The target is human Stonin-2 (STON2), an adaptor protein in endocytosis, with this sequence in use here: EEEITVDVRDEFSGIVSKGDNQILQHHVLTRIHILSFLSGLAECRLGLNDILVKGNEIVLRQDIMPTTTTKWIKLHECRFHGCVDEDVFHNSRVILFNPLDACRFELMRFRTVFAEKTLPFTLRTATSVNGAEVEVQSWLRMSTGFSANRDPLTQVPCENVMIRYPVPSEWVKNFRRESVLGEKSLKAKVNRGASFGSTSVSGSEPVMRVTLGTAKYEHAFNSIVWRINRLPDKNSASGHPHCFFCHLELGSDREVPSRFANHVNVEFSMPTTSASKASVRSISVEDKTDVRKWVNYSAHYSYQVALGSIW

The starting design is an 81-residue minibinder: KTKTVKLKVEGMDGPSKEAFRDAFKILEALSKLPGVESVRVFIEDGTVYVIYDPSKTSPEEIIKAIEEAGFKAELVSVEEK

In silico complex, binder last:
């Protein structure tokens, strides 16, 4: 009948180490959106797992949402929609607001930190330059607890995984013609004889291979992009790597730039979970006790794997 | 330094539409009182815990605020946090 939906979206960004993908630095930005269908001038109260209310929280048993975590988080640099009473937040950490009816809007945003020690997978990348030959190889392994051996009903996947390998401007010519052929696995691209964009020295062409997903050059990113729809895959057993390989032969070693790439970009989404463990602990609406309440969580990750020197 | 007062609110003896409304009115009334840092209301039995700054308010003022919101409250105990 009457209802309110709270969407909690985390955006993880950061830099991780090349070998074991230890997090070197990161930020989490959390955005909370509201969509409500409430009669009258409804006044709503939202409570988060804000560490400043730990042990001092306002609690109504029927207002309490199902617990998704036992963790408490620090909220930094909070910014609010104009419908929020900021004085109430500063005094009590309760987000008091009158929502825009039937209109999805951003209620608030804040900065916080990643709640775990490890990311869902690691990406090890090796690059080599030997004369005019350039090779890039990557090994993607699911972290402990995220493999295909886990119960798929309880495991939150990484969706729409995109790994981007920036291509030096000097090498773009090796990929220009291929960009019009559409998306296929590396094996399919090899089978179709995609030799365009090769350097003239040897007549050789870029070779790309993957064991999962697809890889192709994408002009929108000026990168070779390895795309994987979902991880873990059925073959993502613990310790089993998914591989990417790229080989280029340049016209001469003078075409090798002073550096190939110092990072790889990784991007993916995880539904039904949060990166920070930001959680809605309570939702109430003034003078209404029969409001249907929905809370959705999602996280988007976008980070760099630091490669250091190519050589 | 803060103290915690435990109160008992009459007429709040289980979950109901009215009990949620009543608890919310108590929370709102107490959240406006200077010196109140935290309020817990347990609608199952009408127990209310308030963490407060004794230099700004007192259990007597907290009870008065609850009574002005339309509810009767008894002091149960006071503890230093």
């Amino acid at each position: 009948e009457e209802e309110i939906t709270v969407d909690v979206r985390d955006e993880f960004s950061g830099i991780v180490s090349k070998g074991d993908n230890q997090i070197l630095q990161h930020h989490v930005l959390t955005r909370i959106h509201i969509l409500s269908f409430l009669s009258g001038l409804a006044e709503c109260r939202l409570g988060l797992n804000d560490i400043l209310v730990k042990g001092n929280e306002i609690v109504l048993r029927q207002d309490i949402m199902p617990t998704t975590t036992t963790k408490w988080i620090k909220l930094h640099e909070c910014r609010f929609h104009g419908c929020v009473d900021e004085d109430v937040f500063h005094n009590s950490r309760v987000i008091l607001f009158n929502p825009l009816d039937a209109c999805r809007f951003e209620l608030m945003r804040f900065r916080t930190v990643f709640a775990e020690k490890t990311l869902p997978f690691t990406l090890r990348t090796a690059t080599s330059v030997n004369g005019a030959e350039v090779e890039v190889q990557s090994w993607l392994r699911m972290s402990t607890g995220f493999s295909a051996n886990r119960d798929p009903l309880t495991q939150v996947p990484c969706e729409n995984v995109m790994i981007r390998y920036p291509v030096p401007s000097e090498w773009v010519k090796n990929f220009r013609r291929e960009s019009v052929l559409g998306e296929k696995s590396l094996k399919a691209k090899v089978n179709r004889g995609a030799s365009f964009g090769s350097t003239s020295v040897s007549g050789s062409e870029p070779v790309m291979r993957v064991t999962l997903g697809t890889a192709k050059y994408e002009h929108a990113f000026n990168s070779i992009v390895w795309r994987i729809n979902r991880l873990p895959d059925k073959n993502s057993a613990s310790g089993h790597p998914h591989c990417f390989f790229c080989h280029l032969e340049l016209g001469s070693d003078r075409e090798v730039p002073s550096r190939f790439a110092n990072h790889v970009n990784v991007e993916f989404s995880m539904p039904t979970t949060s990166a920070s463990k930001a959680s809605v602990r309570s939702i109430s609406v003034e003078d209404k006790t029969d409001v249907r309440k929905w809370v959705n969580y999602s996280a988007h990750y976008s980070y760099q794997v630091a490669l250091g020197s190519i050589w | 330094k803060t103290k915690t007062v435990k109160l008992k609110v009459e007429g709040m003896d289980g979950p109901s539409k009215e009990a949620f409304r009543d608890a919310f009115k108590i929370l709102e009334a107490l959240s406006k009182l200077p010196g109140v840092e935290s309020v817990r209301v347990f609608i199952e039995d009408g127990t209310v815990y308030v963490i407060y700054d004794p230099s700004k308010t007192s259990p007597e003022e907290i009870i008065k605020a609850i009574e002005e919101a339309g509810f009767k409250a008894e002091l149960v105990s006071v503890e230093e946090k």

The site on Stonin-2 includes a short strand, Glu57 to Val59, with the Lys54 to Asn56 loop before it and Leu60 after it. A helix bearing Arg61 and Ile64 follows, while Arg45, Ser92, Arg281 and an acidic loop containing Glu286 and Asp287 lie nearby. All structures and binding effects here come from evaluating modelled interfaces, not from experiments. The starting design has no reliable placement on the target, and it serves as the current lead until a mutant overtakes it.

## Mutant 1: positions 6, 24 and 42

With glutamate in place of Lys6, methionine in place of Phe24 and tryptophan in place of Phe42, computed binding stays about the same. The changes reverse a charge on the binder's first strand, swap a ring for a flexible chain on its first helix, and enlarge a ring on its second strand. The binder still has no dependable position, so there are no contacts to interpret, and nothing is kept.

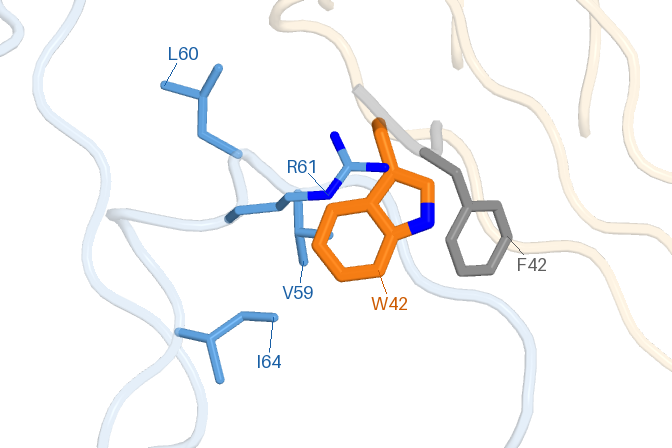
Tryptophan (orange) in place of the binder's Phe42 (gray), with target Val59, Leu60, Arg61 and Ile64 in blue. In every panel, a dashed line is a polar contact in that particular model; a bond that most other predictions lack is treated as absent in the text.

## Mutant 2: positions 6, 24 and 38

Glutamate in place of Lys6 and methionine in place of Phe24 return, now with tyrosine in place of Ser38, and the prediction is just as poor as for the start. Even with a new ring on the second strand, the binder finds no convincing seat. The starting design remains the current lead.

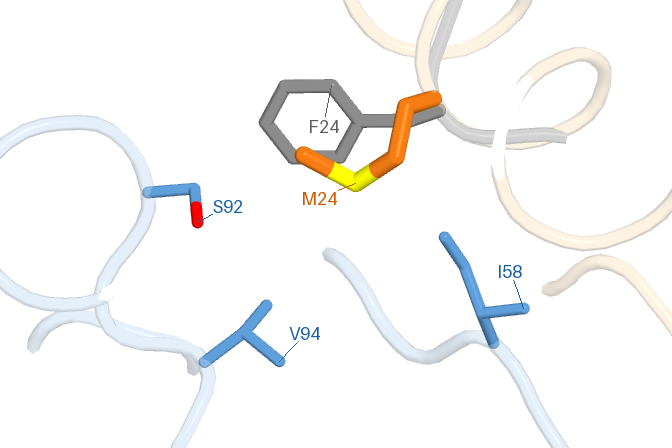
Methionine in place of Phe24, with the old binder overlaid on the new pose, beside target Ile58, Ser92 and Val94.

## Mutant 3: positions 6 and 43

A mutant with glutamate in place of Lys6 and phenylalanine in place of Ile43 is predicted to bind far better. The binder now takes a definite position. Its Phe43, in the loop after the second strand, rests against target Ile58, Val59 and Leu60, and forms a backbone hydrogen bond with that valine. A nonpolar ring is a natural partner for this greasy stretch.

Binder Glu6 makes no consistent contact, which makes the ring the likelier cause, but neither change is tested alone. Both are carried forward.

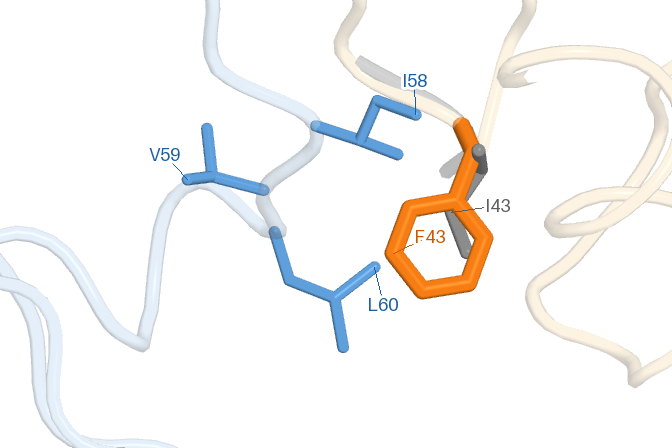
Phenylalanine in place of Ile43, with the old binder overlaid on the new pose, beside target Ile58, Val59 and Leu60.

## Mutant 4: along the first helix

Arginine in place of Lys17, tryptophan in place of Phe20 and methionine in place of Phe24 come out about level with the current lead in the prediction. Arg17 forms a salt bridge to target Glu286, where the lysine had no lasting partner. Met24 keeps the old contact with target Ile58, and binder Leu27 now reaches target Glu57. Trp20, however, only grazes the target's Ile58, which Phe20 lay firmly against. The gains and the loss may cancel, and the changes are dropped.

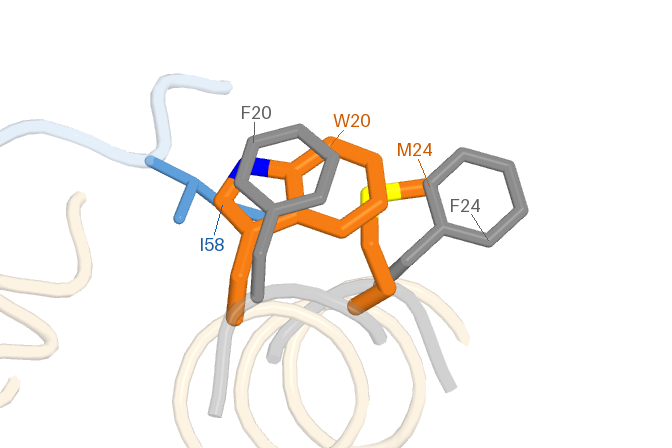
Methionine in place of Phe24 and tryptophan in place of Phe20, with target Ile58.

## Mutant 5: position 43

With tryptophan in place of Phe43 as the only change, computed binding goes down sharply. The phenylalanine sat against target Ile58, Val59 and Leu60, whereas this mutant cannot be placed with any certainty. Tryptophan is hydrophobic too, so the likely trouble is the size or shape of its double ring. Phe43 stays.

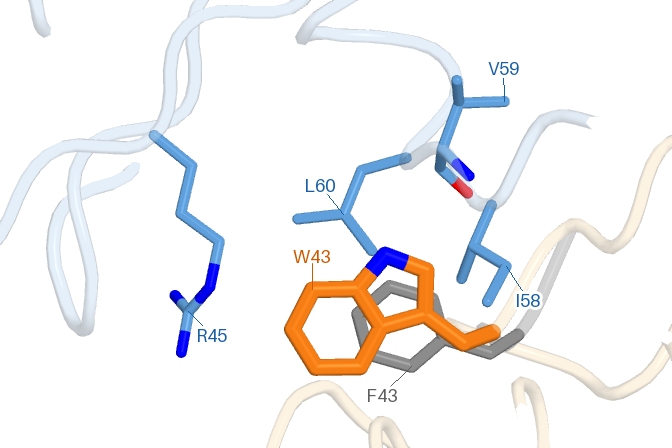
Tryptophan in place of Phe43, with target Arg45, Ile58, Val59 and Leu60.

## Mutant 6: positions 6, 24 and 43

Lysine in place of Glu6, methionine in place of Phe24 and isoleucine in place of Phe43 have a negative predicted effect. Ile43 retains the backbone bond to target Val59 and the contact with Leu60, but lacks the ring's packing against Ile58 and Val59. Binder Arg40 also loses target Val59, and binder Phe42 loses target Ile64.

New contacts, from Met24 to target Ser92 and from binder Glu44 to target Arg61, apparently do not make up for this. Looser packing along the strand is a plausible reason, though no single change can be blamed. The current lead stands.

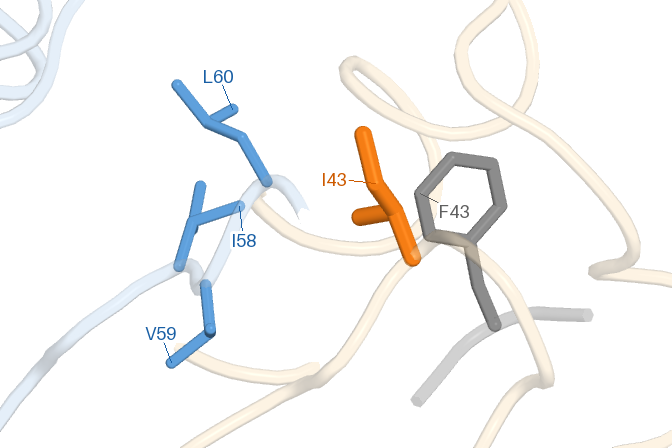
Isoleucine in place of Phe43, with target Ile58, Val59 and Leu60.

## Mutant 7: positions 20 and 27

The mutant with tyrosine in place of Phe20 and methionine in place of Leu27 comes out ahead in the prediction. Both positions face the target from the first helix. Tyr20 keeps a ring against target Ile58 while adding a hydroxyl, which may suit the polar surroundings. Leu27 touched target Asn56 and Ile58, and the longer, more flexible Met27 covers Glu57 as well. Either change could be responsible, and both join the current lead.

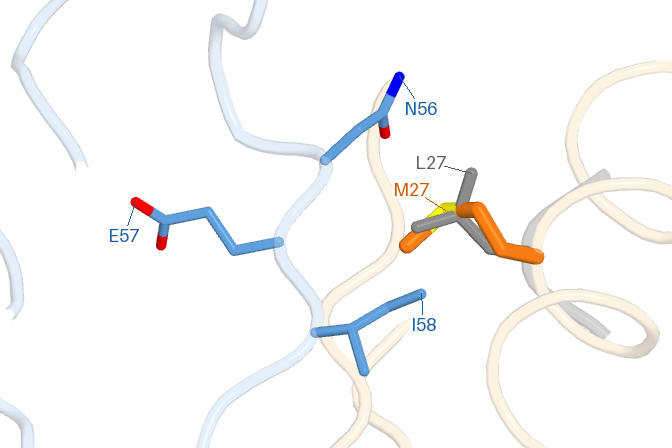
Methionine in place of Leu27, with target Asn56, Glu57 and Ile58.

## Mutant 8: position 16

Threonine in place of Ser16 leaves computed binding essentially unchanged. Neither residue, in the loop before the first helix, stays in contact with the target, so the extra methyl group probably has nothing to press against. The change is not kept.

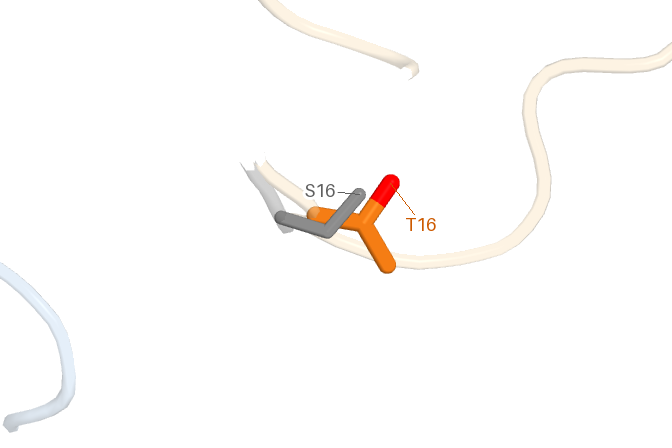
Threonine in place of Ser16, with no target residue near enough to draw.

## Mutant 9: positions 31 and 43

For glutamine in place of Ser31 and isoleucine in place of Phe43, the predicted effect is roughly neutral. On the helix, Gln31 only brushes target Asn56, as the serine did. Ile43 again holds target Leu60 and the Val59 backbone while giving up the ring's wider reach.

Meanwhile, binder Tyr20 gains a hydrogen bond to target Ser284, and binder Glu44 meets target Arg61, perhaps offsetting that loss. The current lead is unchanged, but a ring at position 43 looks dispensable in this setting.

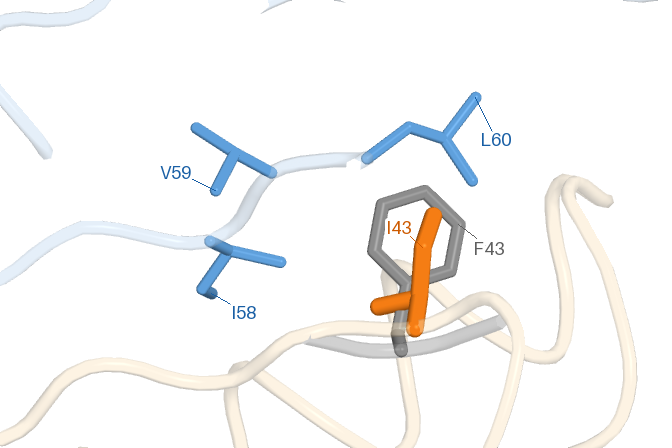
Isoleucine in place of Phe43, next to target Ile58, Val59 and Leu60.

## Mutant 10: position 27

With phenylalanine in place of Met27, the binder is predicted to bind about as well as before. The ring contacts target Asn56 and Ile58 but misses Glu57. Elsewhere, binder Tyr20 gains a hydrogen bond to target Arg45, and binder Val41 and Glu44 meet target Ile58 and Arg61, respectively. In exchange, binder Ala23 loses target Ile58 and binder Phe42 loses target Ile64. This looks like an even trade, and Met27 stays.

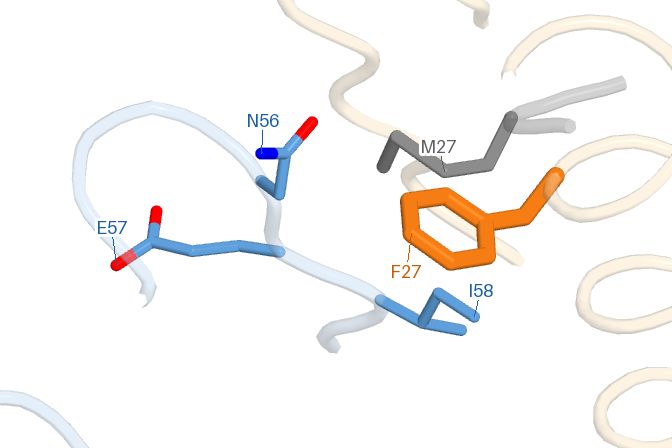
Phenylalanine in place of Met27, with target Asn56, Glu57 and Ile58.

## Mutant 11: positions 20, 24 and 27

Phenylalanine in place of Tyr20, isoleucine in place of Phe24 and leucine in place of Met27 together come out behind in the prediction. Leu27 loses target Glu57, yet Phe20 adds target Arg45, Val88 and Val94, Ile24 adds target Ser92, and all still touch Ile58. The contacts do not readily explain the decline. Since this mutant also undoes the changes of mutant 7, Ile24 cannot be singled out. Nothing is carried forward.

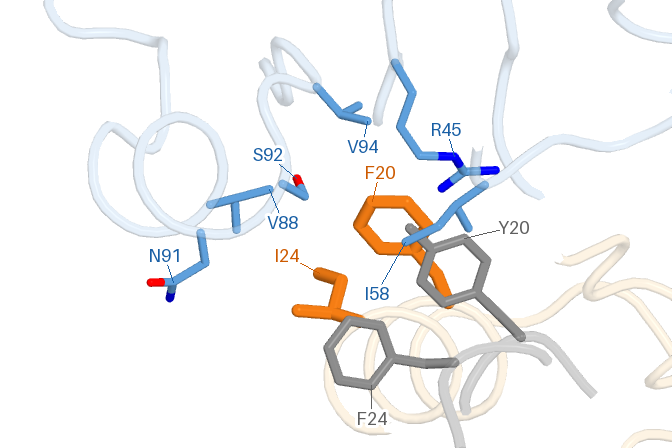
Phenylalanine in place of Tyr20 and isoleucine in place of Phe24, with target Arg45, Ile58, Val88, Asn91, Ser92 and Val94.

## Mutant 12: positions 16, 17 and 43

With threonine in place of Ser16, arginine in place of Lys17 and isoleucine in place of Phe43, computed binding goes up slightly. Lys17 only skimmed target Glu286, whereas Arg17 forms a salt bridge with it, and Thr16 now lightly touches target Glu286 and Asp287. Ile43 keeps its usual hold on target Leu60 and the Val59 backbone. Binder Phe24 also picks up target Ser92, and binder Glu44 meets target Arg61.

Arginine's long reach and broad charged tip suit an acidic loop, so the salt bridge may contribute. Still, each change has already appeared in a mutant with no predicted gain, so the small advance belongs to the combination. All three are kept.

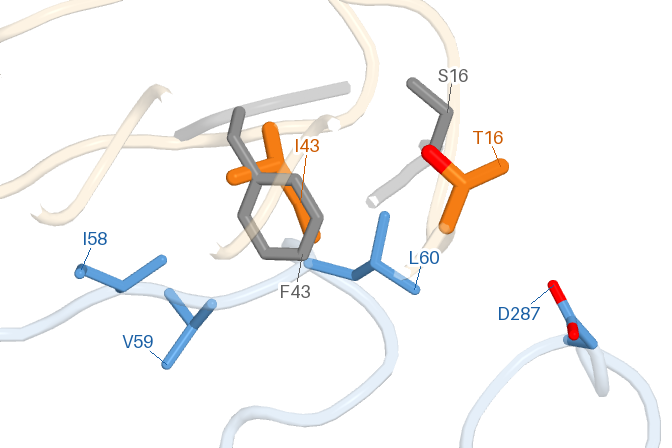
Isoleucine in place of Phe43 and threonine in place of Ser16, with target Ile58, Val59, Leu60 and Asp287.

## Mutant 13: positions 31 and 37

Glutamine in place of Ser31 and lysine in place of Glu37 make little difference to predicted binding. Gln31 gains a glancing contact with target Asn56. On the second strand, Glu37 grazed target Lys54 and Asn56, and Lys37 grazes only the latter. Both positions seem too peripheral to matter much, even with a charge reversed, and neither change is adopted.

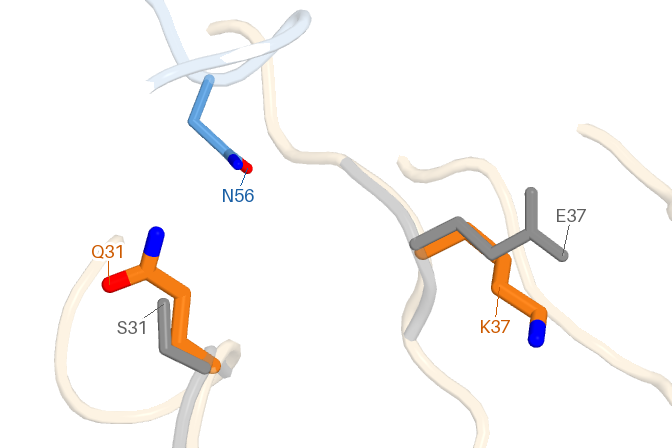
Lysine in place of Glu37 and glutamine in place of Ser31, with target Asn56.

## Mutant 14: positions 23 and 39

A mutant carrying isoleucine in place of Ala23 and histidine in place of Val39 is predicted to bind far worse. On the helix, Ala23 sat against target Ile58, while on the second strand the backbone of Val39 hydrogen-bonded to target Asn56 and Glu57. Now the binder has no trustworthy placement. Isoleucine may crowd a tight spot, or histidine may disturb the strand, but the two cannot be separated. Both are discarded.

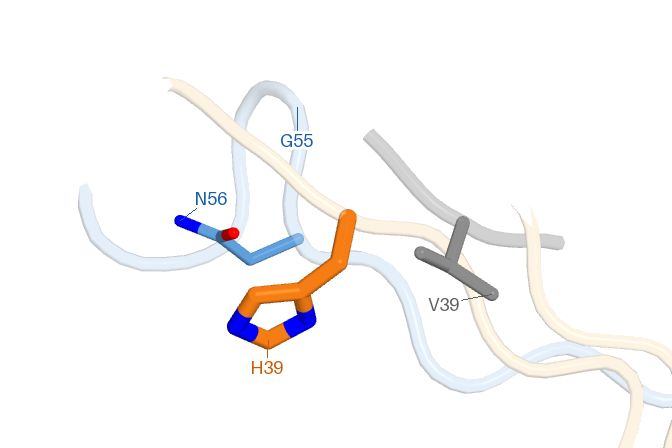
Histidine in place of Val39, with target Gly55 and Asn56.

## What Stonin-2 wants from a binder

The best design overall is mutant 12: KTKTVELKVEGMDGPTREAYRDAFKIMEALSKLPGVESVRVFIEDGTVYVIYDPSKTSPEEIIKAIEEAGFKAELVSVEEK

It is predicted to bind far better than the start, with a confidently modelled interface. It carries Glu6, Thr16, Arg17, Tyr20 and Met27, while position 43 is back to its original isoleucine.

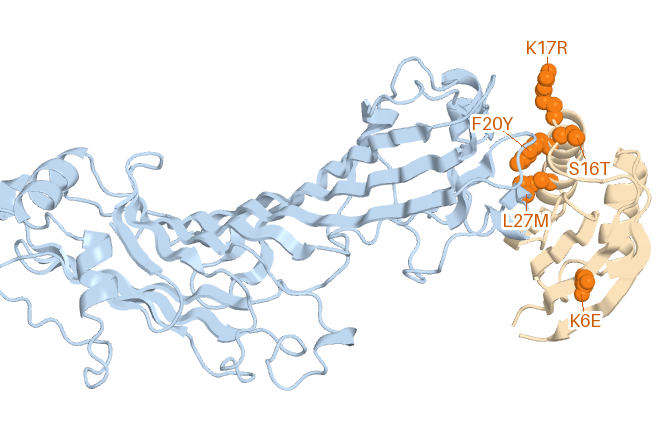
The final complex, with Stonin-2 in pale blue, the binder in pale orange and side chains that differ from the start as orange spheres.

The predictions favor a binder that pairs a strand with the target's own. The backbones of binder Val39, Val41 and Ile43 hydrogen-bond along target Asn56, Glu57 and Val59, and binder Phe42 covers target Val59, Arg61 and Ile64. Position 43 suits a hydrophobic side chain against target Leu60, either phenylalanine or, in the later designs, isoleucine.

They also favor a largely nonpolar helix face around target Ile58: tyrosine at 20, a small alanine at 23, phenylalanine at 24, and methionine or phenylalanine at 27. Complementary charges border this core, with binder Arg17 meeting target Glu286, binder Arg40 meeting target Glu57 (though close to the like-charged Arg281), and binder Glu44 and Asp45 meeting target Arg61. Of these charged binder positions, only 17 is varied, so the others rest on the modelled structure alone.

The changes tried at binder positions 31 and 37 offer little. What the predictions most clearly advise against is extra bulk at the heart of the interface: tryptophan at 43, or isoleucine at 23 together with histidine at 39.